User: A valine flanked by an aspartate and a glutamate sits on a strand of my target, a DUF861 domain-containing protein from Subtercola. A helical minibinder is designed against that face.

Target: MTPMNEEFDRVRDTNTADAPWEPIDEVDVVGGHPSTRTLLLFESAGPVEAGIWEMSEGAARDVEVDEVCLILAGRASLAINDHPPVEIAAGSFVTLRAGDRTVWTVHQSLRKLYIVTTL

Starting binder: QSLPEIVELFKRAIAAFRGGDTEMAEYLIRAAVRLIKQSPGDEEYYYQLGKRYFRRYPELREEFKRLMEEQ

A model of the two together, with the target as the first chain:
Amino acid sequence: MTPMNEEFDRVRDTNTADAPWEPIDEVDVVGGHPSTRTLLLFESAGPVEAGIWEMSEGAARDVEVDEVCLILAGRASLAINDHPPVEIAAGSFVTLRAGDRTVWTVHQSLRKLYIVTTL
Amino acid sequence: QSLPEIVELFKRAIAAFRGGDTEMAEYLIRAAVRLIKQSPGDEEYYYQLGKRYFRRYPELREEFKRLMEEQ
Repeated sequence: MTPMNEEFDRVRDTNTADAPWEPIDEVDVVGGHPSTRTLLLFESAGPVEAGIWEMSEGAARDVEVDEVCLILAGRASLAINDHPPVEIAAGSFVTLRAGDRTVWTVHQSLRKLYIVTTL
Repeated sequence: QSLPEIVELFKRAIAAFRGGDTEMAEYLIRAAVRLIKQSPGDEEYYYQLGKRYFRRYPELREEFKRLMEEQ
């Protein structure tokens, strides 16, 4: 049996210039014309994935998985479930739980380092 | 109240698929969809959740989409 995980370099460049921007599905857009891109940095045979996620200016809704993330750049507000939106920027640490309903409103292209457990 | 069970089924389907057991993965996705359809007001929510879990597993994502769209 061949594992699904790949062997990853122990030191990774997090530059996303080569990752394609993909438009967010219109049914999920709340405002503007946001796009996202993702760079996978690490995926283990266990339940852990880590990478860089970016979202351009605009607003979109999502339903989340278990995740922690650190905002590296940009400026946005984040609404989680019934809670009021919270402003986030470089240095903000965010915890998301499976099933959280979110709205990401990005004012300046947002860049985050995420760690998710999807297994 | 079905959220934890559905999440567990999604996770187990991914684990089975990564282990090469595509029949078990499909069975687990069908089980999850069955539970989701018992709560019709929440289908869009669980559809978005499943799309998120299967984002990097196109075969599972397409199977999940197909099963969710059956009515």

How should I read the results?

Reply: The structures are models, so every effect on binding is a prediction rather than a measurement. Each variant is compared with the reference, the best design up to that point.

User: What happens with binder Tyr45 to Glu plus Arg55 to Leu?

Reply: The pair comes out behind in the prediction, with no reliable pose. In the reference, Tyr45 on helix 3 lies against target Val63, Gly99 and Arg101, while loop residue Arg55 pairs with target Glu49. Either loss could matter.

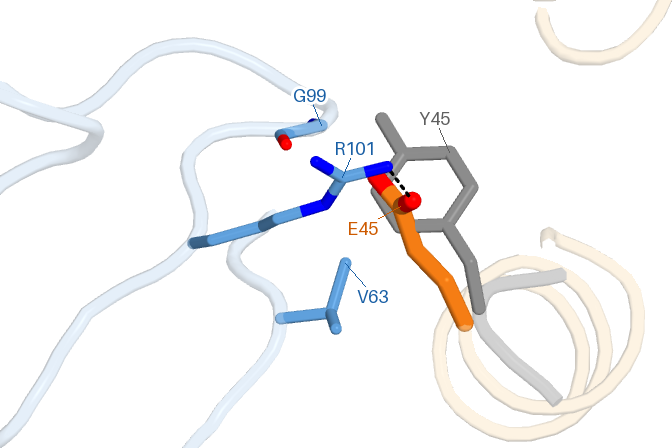
Tyr45 to Glu near target Val63, Gly99 and Arg101, with the old side chain gray, the new one orange and target residues blue. Throughout, dashed lines are the polar contacts of just the one model drawn; the text follows the consensus of the predictions, so the two can differ.

User: And Glu69 to Ala?

Reply: It is predicted to be harmless, with no gain. Neither side chain at this helix 4 position keeps contact with the target.

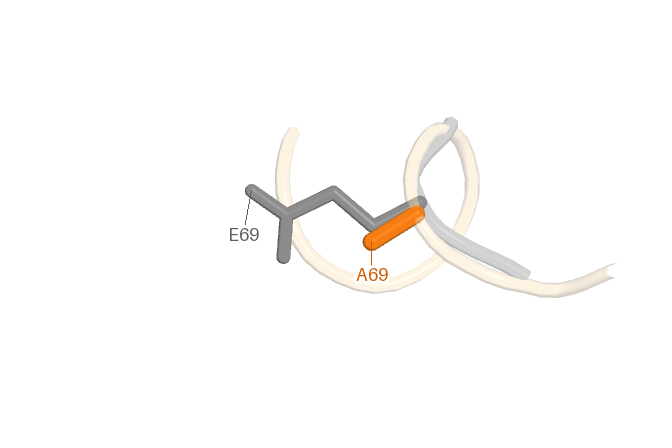
Glu69 to Ala, with no target residue near enough to draw.

User: Tyr45 to Asp with Arg52 to Glu?

Reply: The calculation disfavors them and cannot place the binder confidently. Arg52 on helix 3 pairs with target Glu67, so a glutamate there may be repelled, though the tyrosine's packing is also at stake.

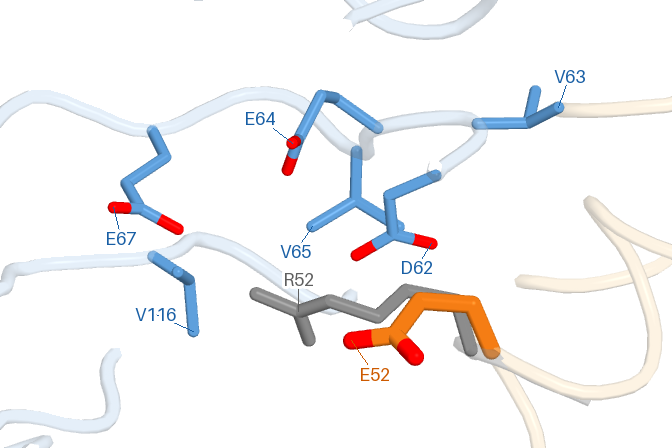
Arg52 to Glu near target Asp62, Glu64 and Glu67.

User: Arg18 to Glu, Gln48 to Ser, Leu49 to Ile and Arg52 to Gln?

Reply: This is a predicted loss, without a dependable pose. It removes the charge that Arg18 on helix 1 offers target Glu43, neutralizes binder position 52, and alters residues resting on target Val63. Their effects cannot be separated.

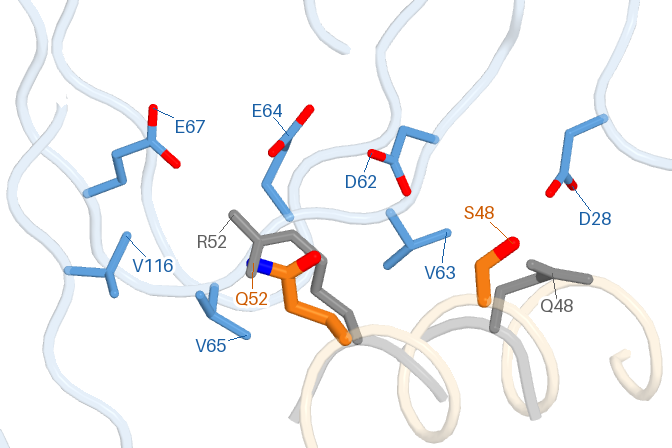
Arg52 to Gln and Gln48 to Ser around target Asp62, Val63 and Glu67.

User: Leu3 to His, Ala15 to Leu, Arg18 to Leu and Tyr53 to Thr?

Reply: The predicted effect is negative, and placement is uncertain. Leucine cannot replace Arg18's salt bridge. The reference's packing of Leu3 on target Gly99, and Tyr53 on target Val65 and Thr118, may suffer too.

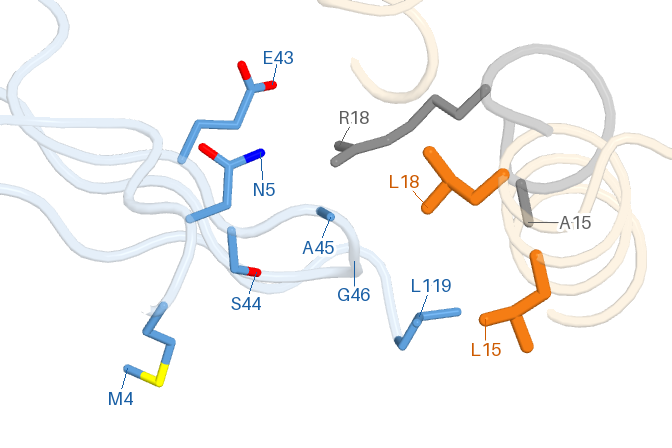
Arg18 to Leu and Ala15 to Leu near target Glu43, Ser44 and Leu119.

User: Gln48 to Arg alone?

Reply: It comes out ahead in the prediction and becomes the reference. Glutamine only packs on target Val63. Arginine keeps that contact, forms a salt bridge with target Asp28 and hydrogen-bonds to the target's Val27 backbone. Binder Lys51 also gains Asp28. These additions apparently outweigh the like charge of target Arg61 nearby and binder Tyr53's lost contact with Thr118.

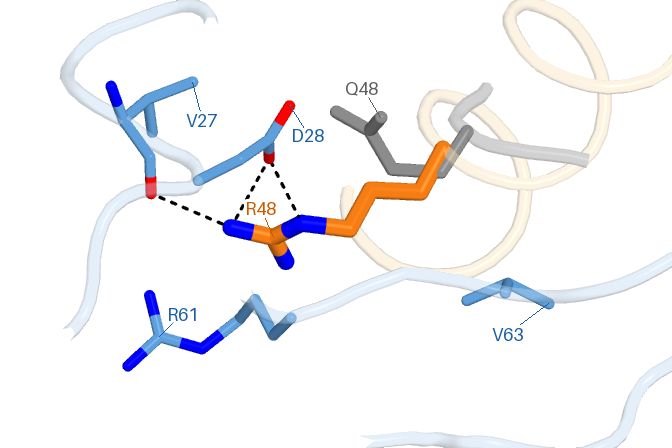
Gln48 to Arg among target Val27, Asp28, Arg61 and Val63.

User: Ala15 to Leu by itself?

Reply: The prediction is essentially unchanged, so the reference stays. Leucine reaches from helix 1 to target Pro47, where alanine has no steady contact, but that seems to add little.

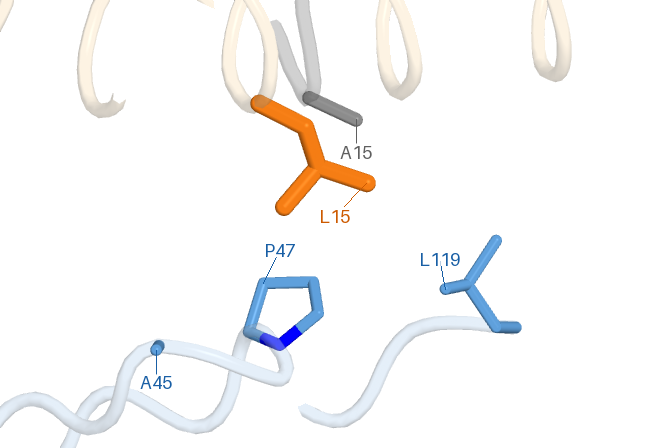
Ala15 to Leu near target Ala45, Pro47 and Leu119.

User: Arg18 to Val with Arg48 to Gln?

Reply: Together they are predicted to be harmful. Val18 touches target Ala45 and Gly46 but loses the Glu43 salt bridge, and Gln48 gives up target Asp28 and Val27. Undoing the earlier gain could explain this without any cost from valine.

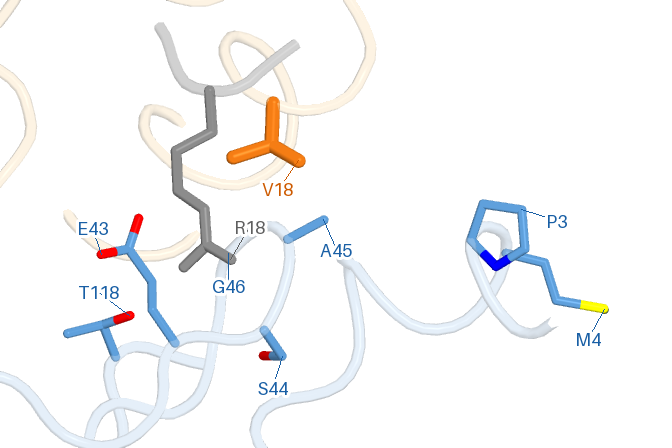
Arg18 to Val near target Glu43, Ala45 and Gly46.

User: Arg18 to Ile, Tyr45 to Ser, Arg48 to Trp and Tyr57 to Leu?

Reply: The predicted loss is large, and no trustworthy pose emerges. Both arginines' charges and Tyr45's ring go at once, along with the hydroxyl that binder Tyr57 offers target Glu43.

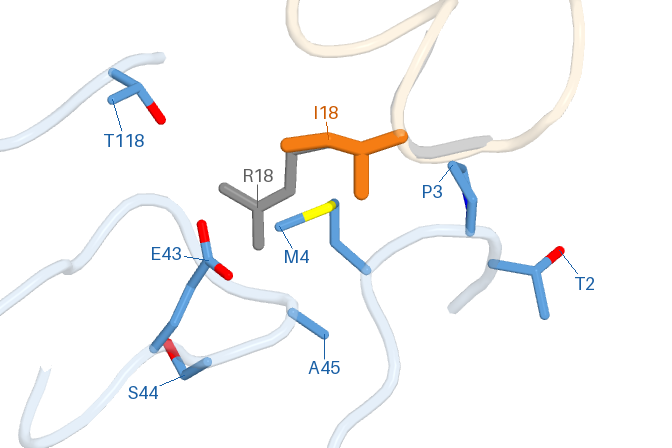
Arg18 to Ile near target Met4, Glu43 and Ser44, with the variant laid onto the reference pose.

User: Leu49 to Tyr?

Reply: The calculation rates it about level, and it is not kept. Tyrosine still covers target Val63 and adds Glu64, while salt bridges elsewhere form and break. There appears to be room for a ring, but no reward.

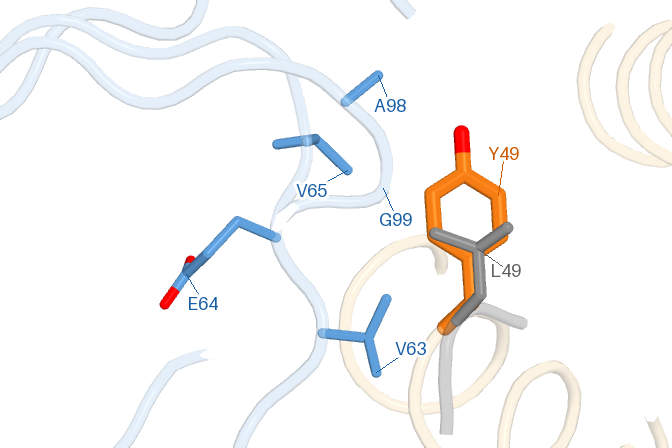
Leu49 to Tyr beside target Val63 and Glu64.

User: Ile14 to Val with Arg52 to Ser?

Reply: A large predicted gain makes this the reference. Arg52 lies across target Val63 to Val65 and pairs with Glu64 and Glu67. Serine instead hydrogen-bonds to target Asp62 and the Val63 backbone, so a short polar group may fit this strand better. Binder position 14 shows no steady contact either way, but its contribution cannot be excluded.

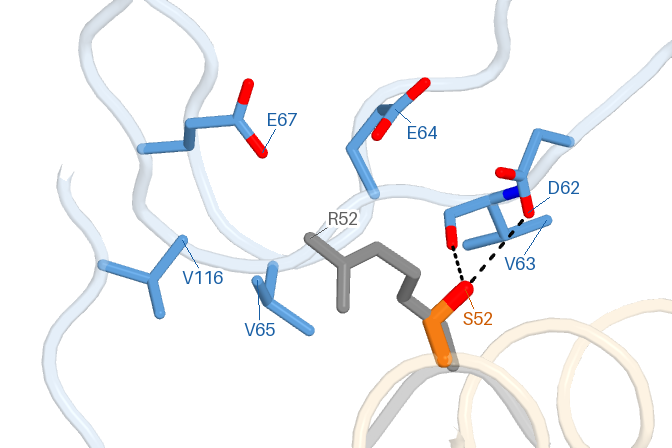
Arg52 to Ser near target Asp62, Val63, Glu64 and Glu67.

User: Ile6 to Val, Lys11 to Gly, Ala15 to Leu and Glu26 to Tyr?

Reply: The set is favored by the calculation, and all four carry forward. Gly11 largely vacates target Thr118 and Leu119, and Leu15 takes over packing there. Since leucine alone made no difference earlier, it may need the space lysine leaves. Binder Arg18 also gains a hydrogen bond to the target's Gly46 backbone. Val6 and Tyr26 make no lasting target contact, and no substitution earns sole credit.

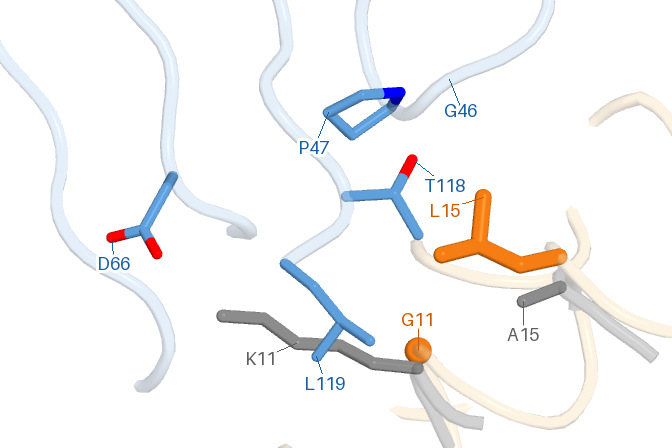
Lys11 to Gly and Ala15 to Leu near target Thr118 and Leu119.

User: Val7 to Leu, Leu15 to Ser, Tyr45 to Glu and Arg56 to Lys?

Reply: This variant comes out far behind in the prediction, with a shifted pose. Leu7 still touches target Ala98, but Ser15 loses Thr118 and Leu119, and Glu45 retains only Arg101. In the binder's loop, Lys56 keeps target Glu43 but drops Glu49 and Leu40. The damage is plausibly cumulative.

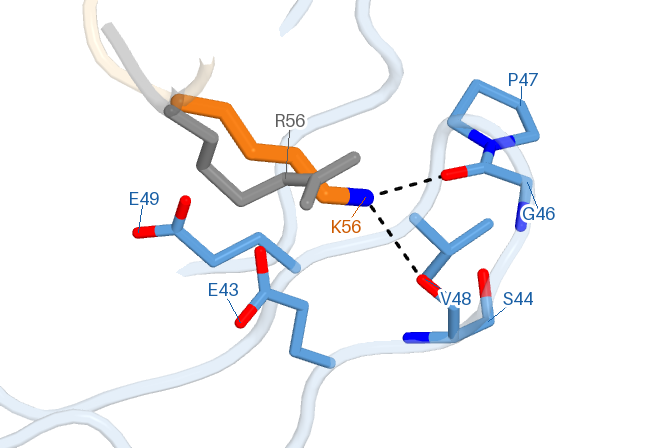
Arg56 to Lys near target Glu43 and Glu49, with the old binder laid onto the new pose.

User: Ser52 to Ala with Arg56 to Asp?

Reply: The predicted effect is strongly negative. Alanine lacks the hydroxyl that bonds to target Asp62 and Val63. Asp56 gains a hydrogen bond to target Tyr114, but forfeits the Glu43 and Glu49 salt bridges and puts negative charge beside Glu49. Either substitution could be costly.

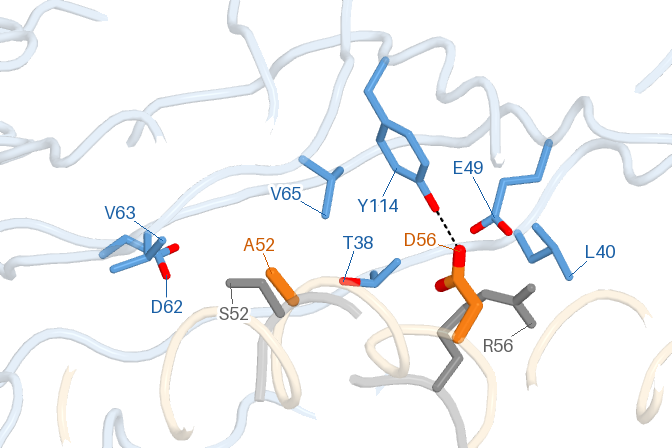
Arg56 to Asp and Ser52 to Ala near target Glu49, Asp62, Val63 and Tyr114.

User: Arg18 to Lys with Tyr45 to Val?

Reply: The calculation disfavors this pair. Lysine preserves the salt bridge to target Glu43 but loses hydrogen bonds with Met4 and Thr118. Valine reaches only target Val63, leaving Gly99 and Arg101. Keeping the charge and a hydrophobic group is apparently not enough.

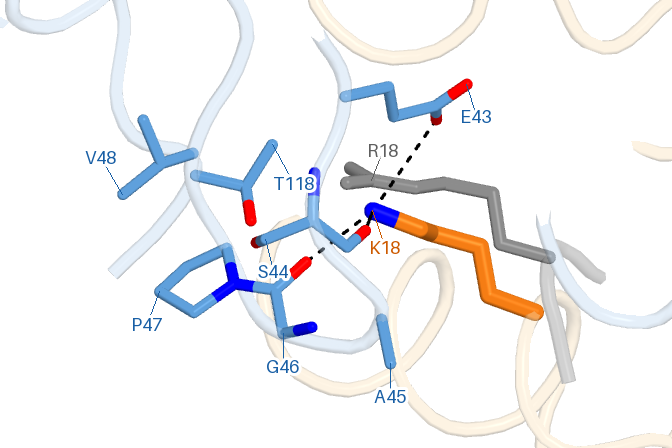
Arg18 to Lys near target Glu43, Ser44, Gly46 and Thr118.

User: Arg18 to Ala with Gly19 to Tyr?

Reply: They bring a predicted loss, and the binder shifts. Ala18 only grazes target Ala45 and Gly46, while binder Val14 and Leu15 leave Thr118. Tyr19's new packing on Ala45 seems unable to replace the arginine's polar network.

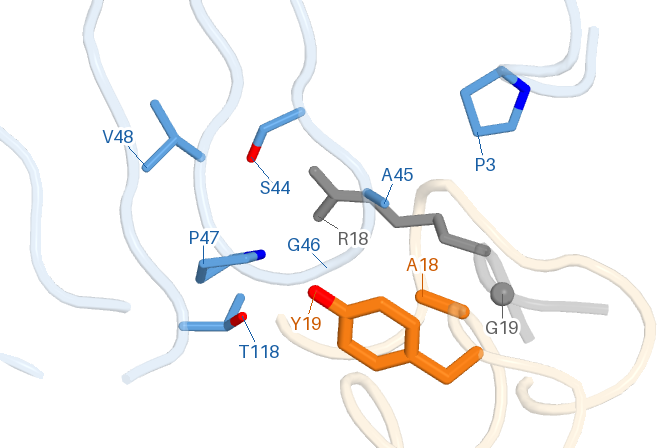
Arg18 to Ala and Gly19 to Tyr near target Ser44, Ala45 and Gly46.

User: Glu8 to Gln, Leu49 to Arg, Lys51 to Gln and Ser52 to Thr?

Reply: These are predicted to be very harmful, with no convincing pose. Glu8 hardly meets the target, so helix 3 is the likelier cause. The substitutions put a charge where leucine covers target Val63, remove the charge paired with target Asp25 and Asp28, and add bulk at the serine.

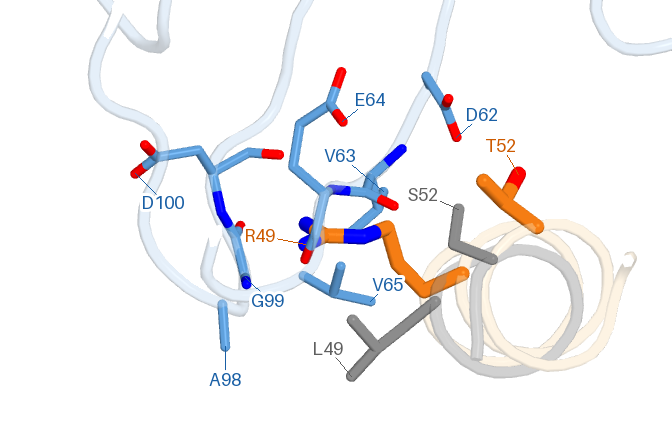
Leu49 to Arg and Ser52 to Thr near target Asp62 and Val63, with the variant laid onto the reference pose.

User: Which design is best overall?

Reply: The one carrying Ile6 to Val, Lys11 to Gly, Ile14 to Val, Ala15 to Leu, Glu26 to Tyr, Gln48 to Arg and Arg52 to Ser. It comes out far ahead of the start in the prediction, with a confidently modeled interface.

Its sequence: QSLPEVVELFGRAVLAFRGGDTEMAYYLIRAAVRLIKQSPGDEEYYYRLGKSYFRRYPELREEFKRLMEEQ

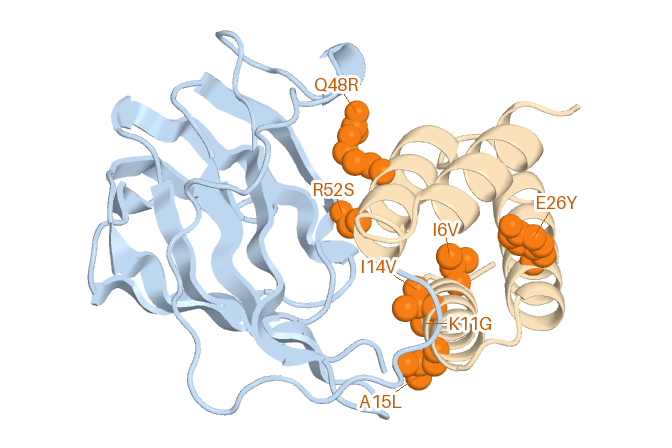
The whole final complex, with the target pale blue, the binder pale orange and side chains that differ from the start as orange spheres.

User: So what does this target want from a binder?

Reply: The predictions favor hydrophobic packing bordered by well-placed positive charges. Around target Val63, that means binder Tyr45 spanning to Gly99 and Arg101, leucine or tyrosine at 49, and a small hydroxyl, Ser52, reaching target Asp62. Binder Arg48 and Lys51 meet target Asp28, while binder Arg18 and Arg56 serve the Glu43 and Glu49 patch. Binder Leu15, with glycine at 11, covers target Thr118 and Leu119.

The calculations disfavor variants that shrink Tyr45, replace Arg18 or Arg56, put acids against the acidic patches, or add charge at binder position 49. Only Arg48's benefit is isolated by a single substitution; most other preferences are inferred from combinations.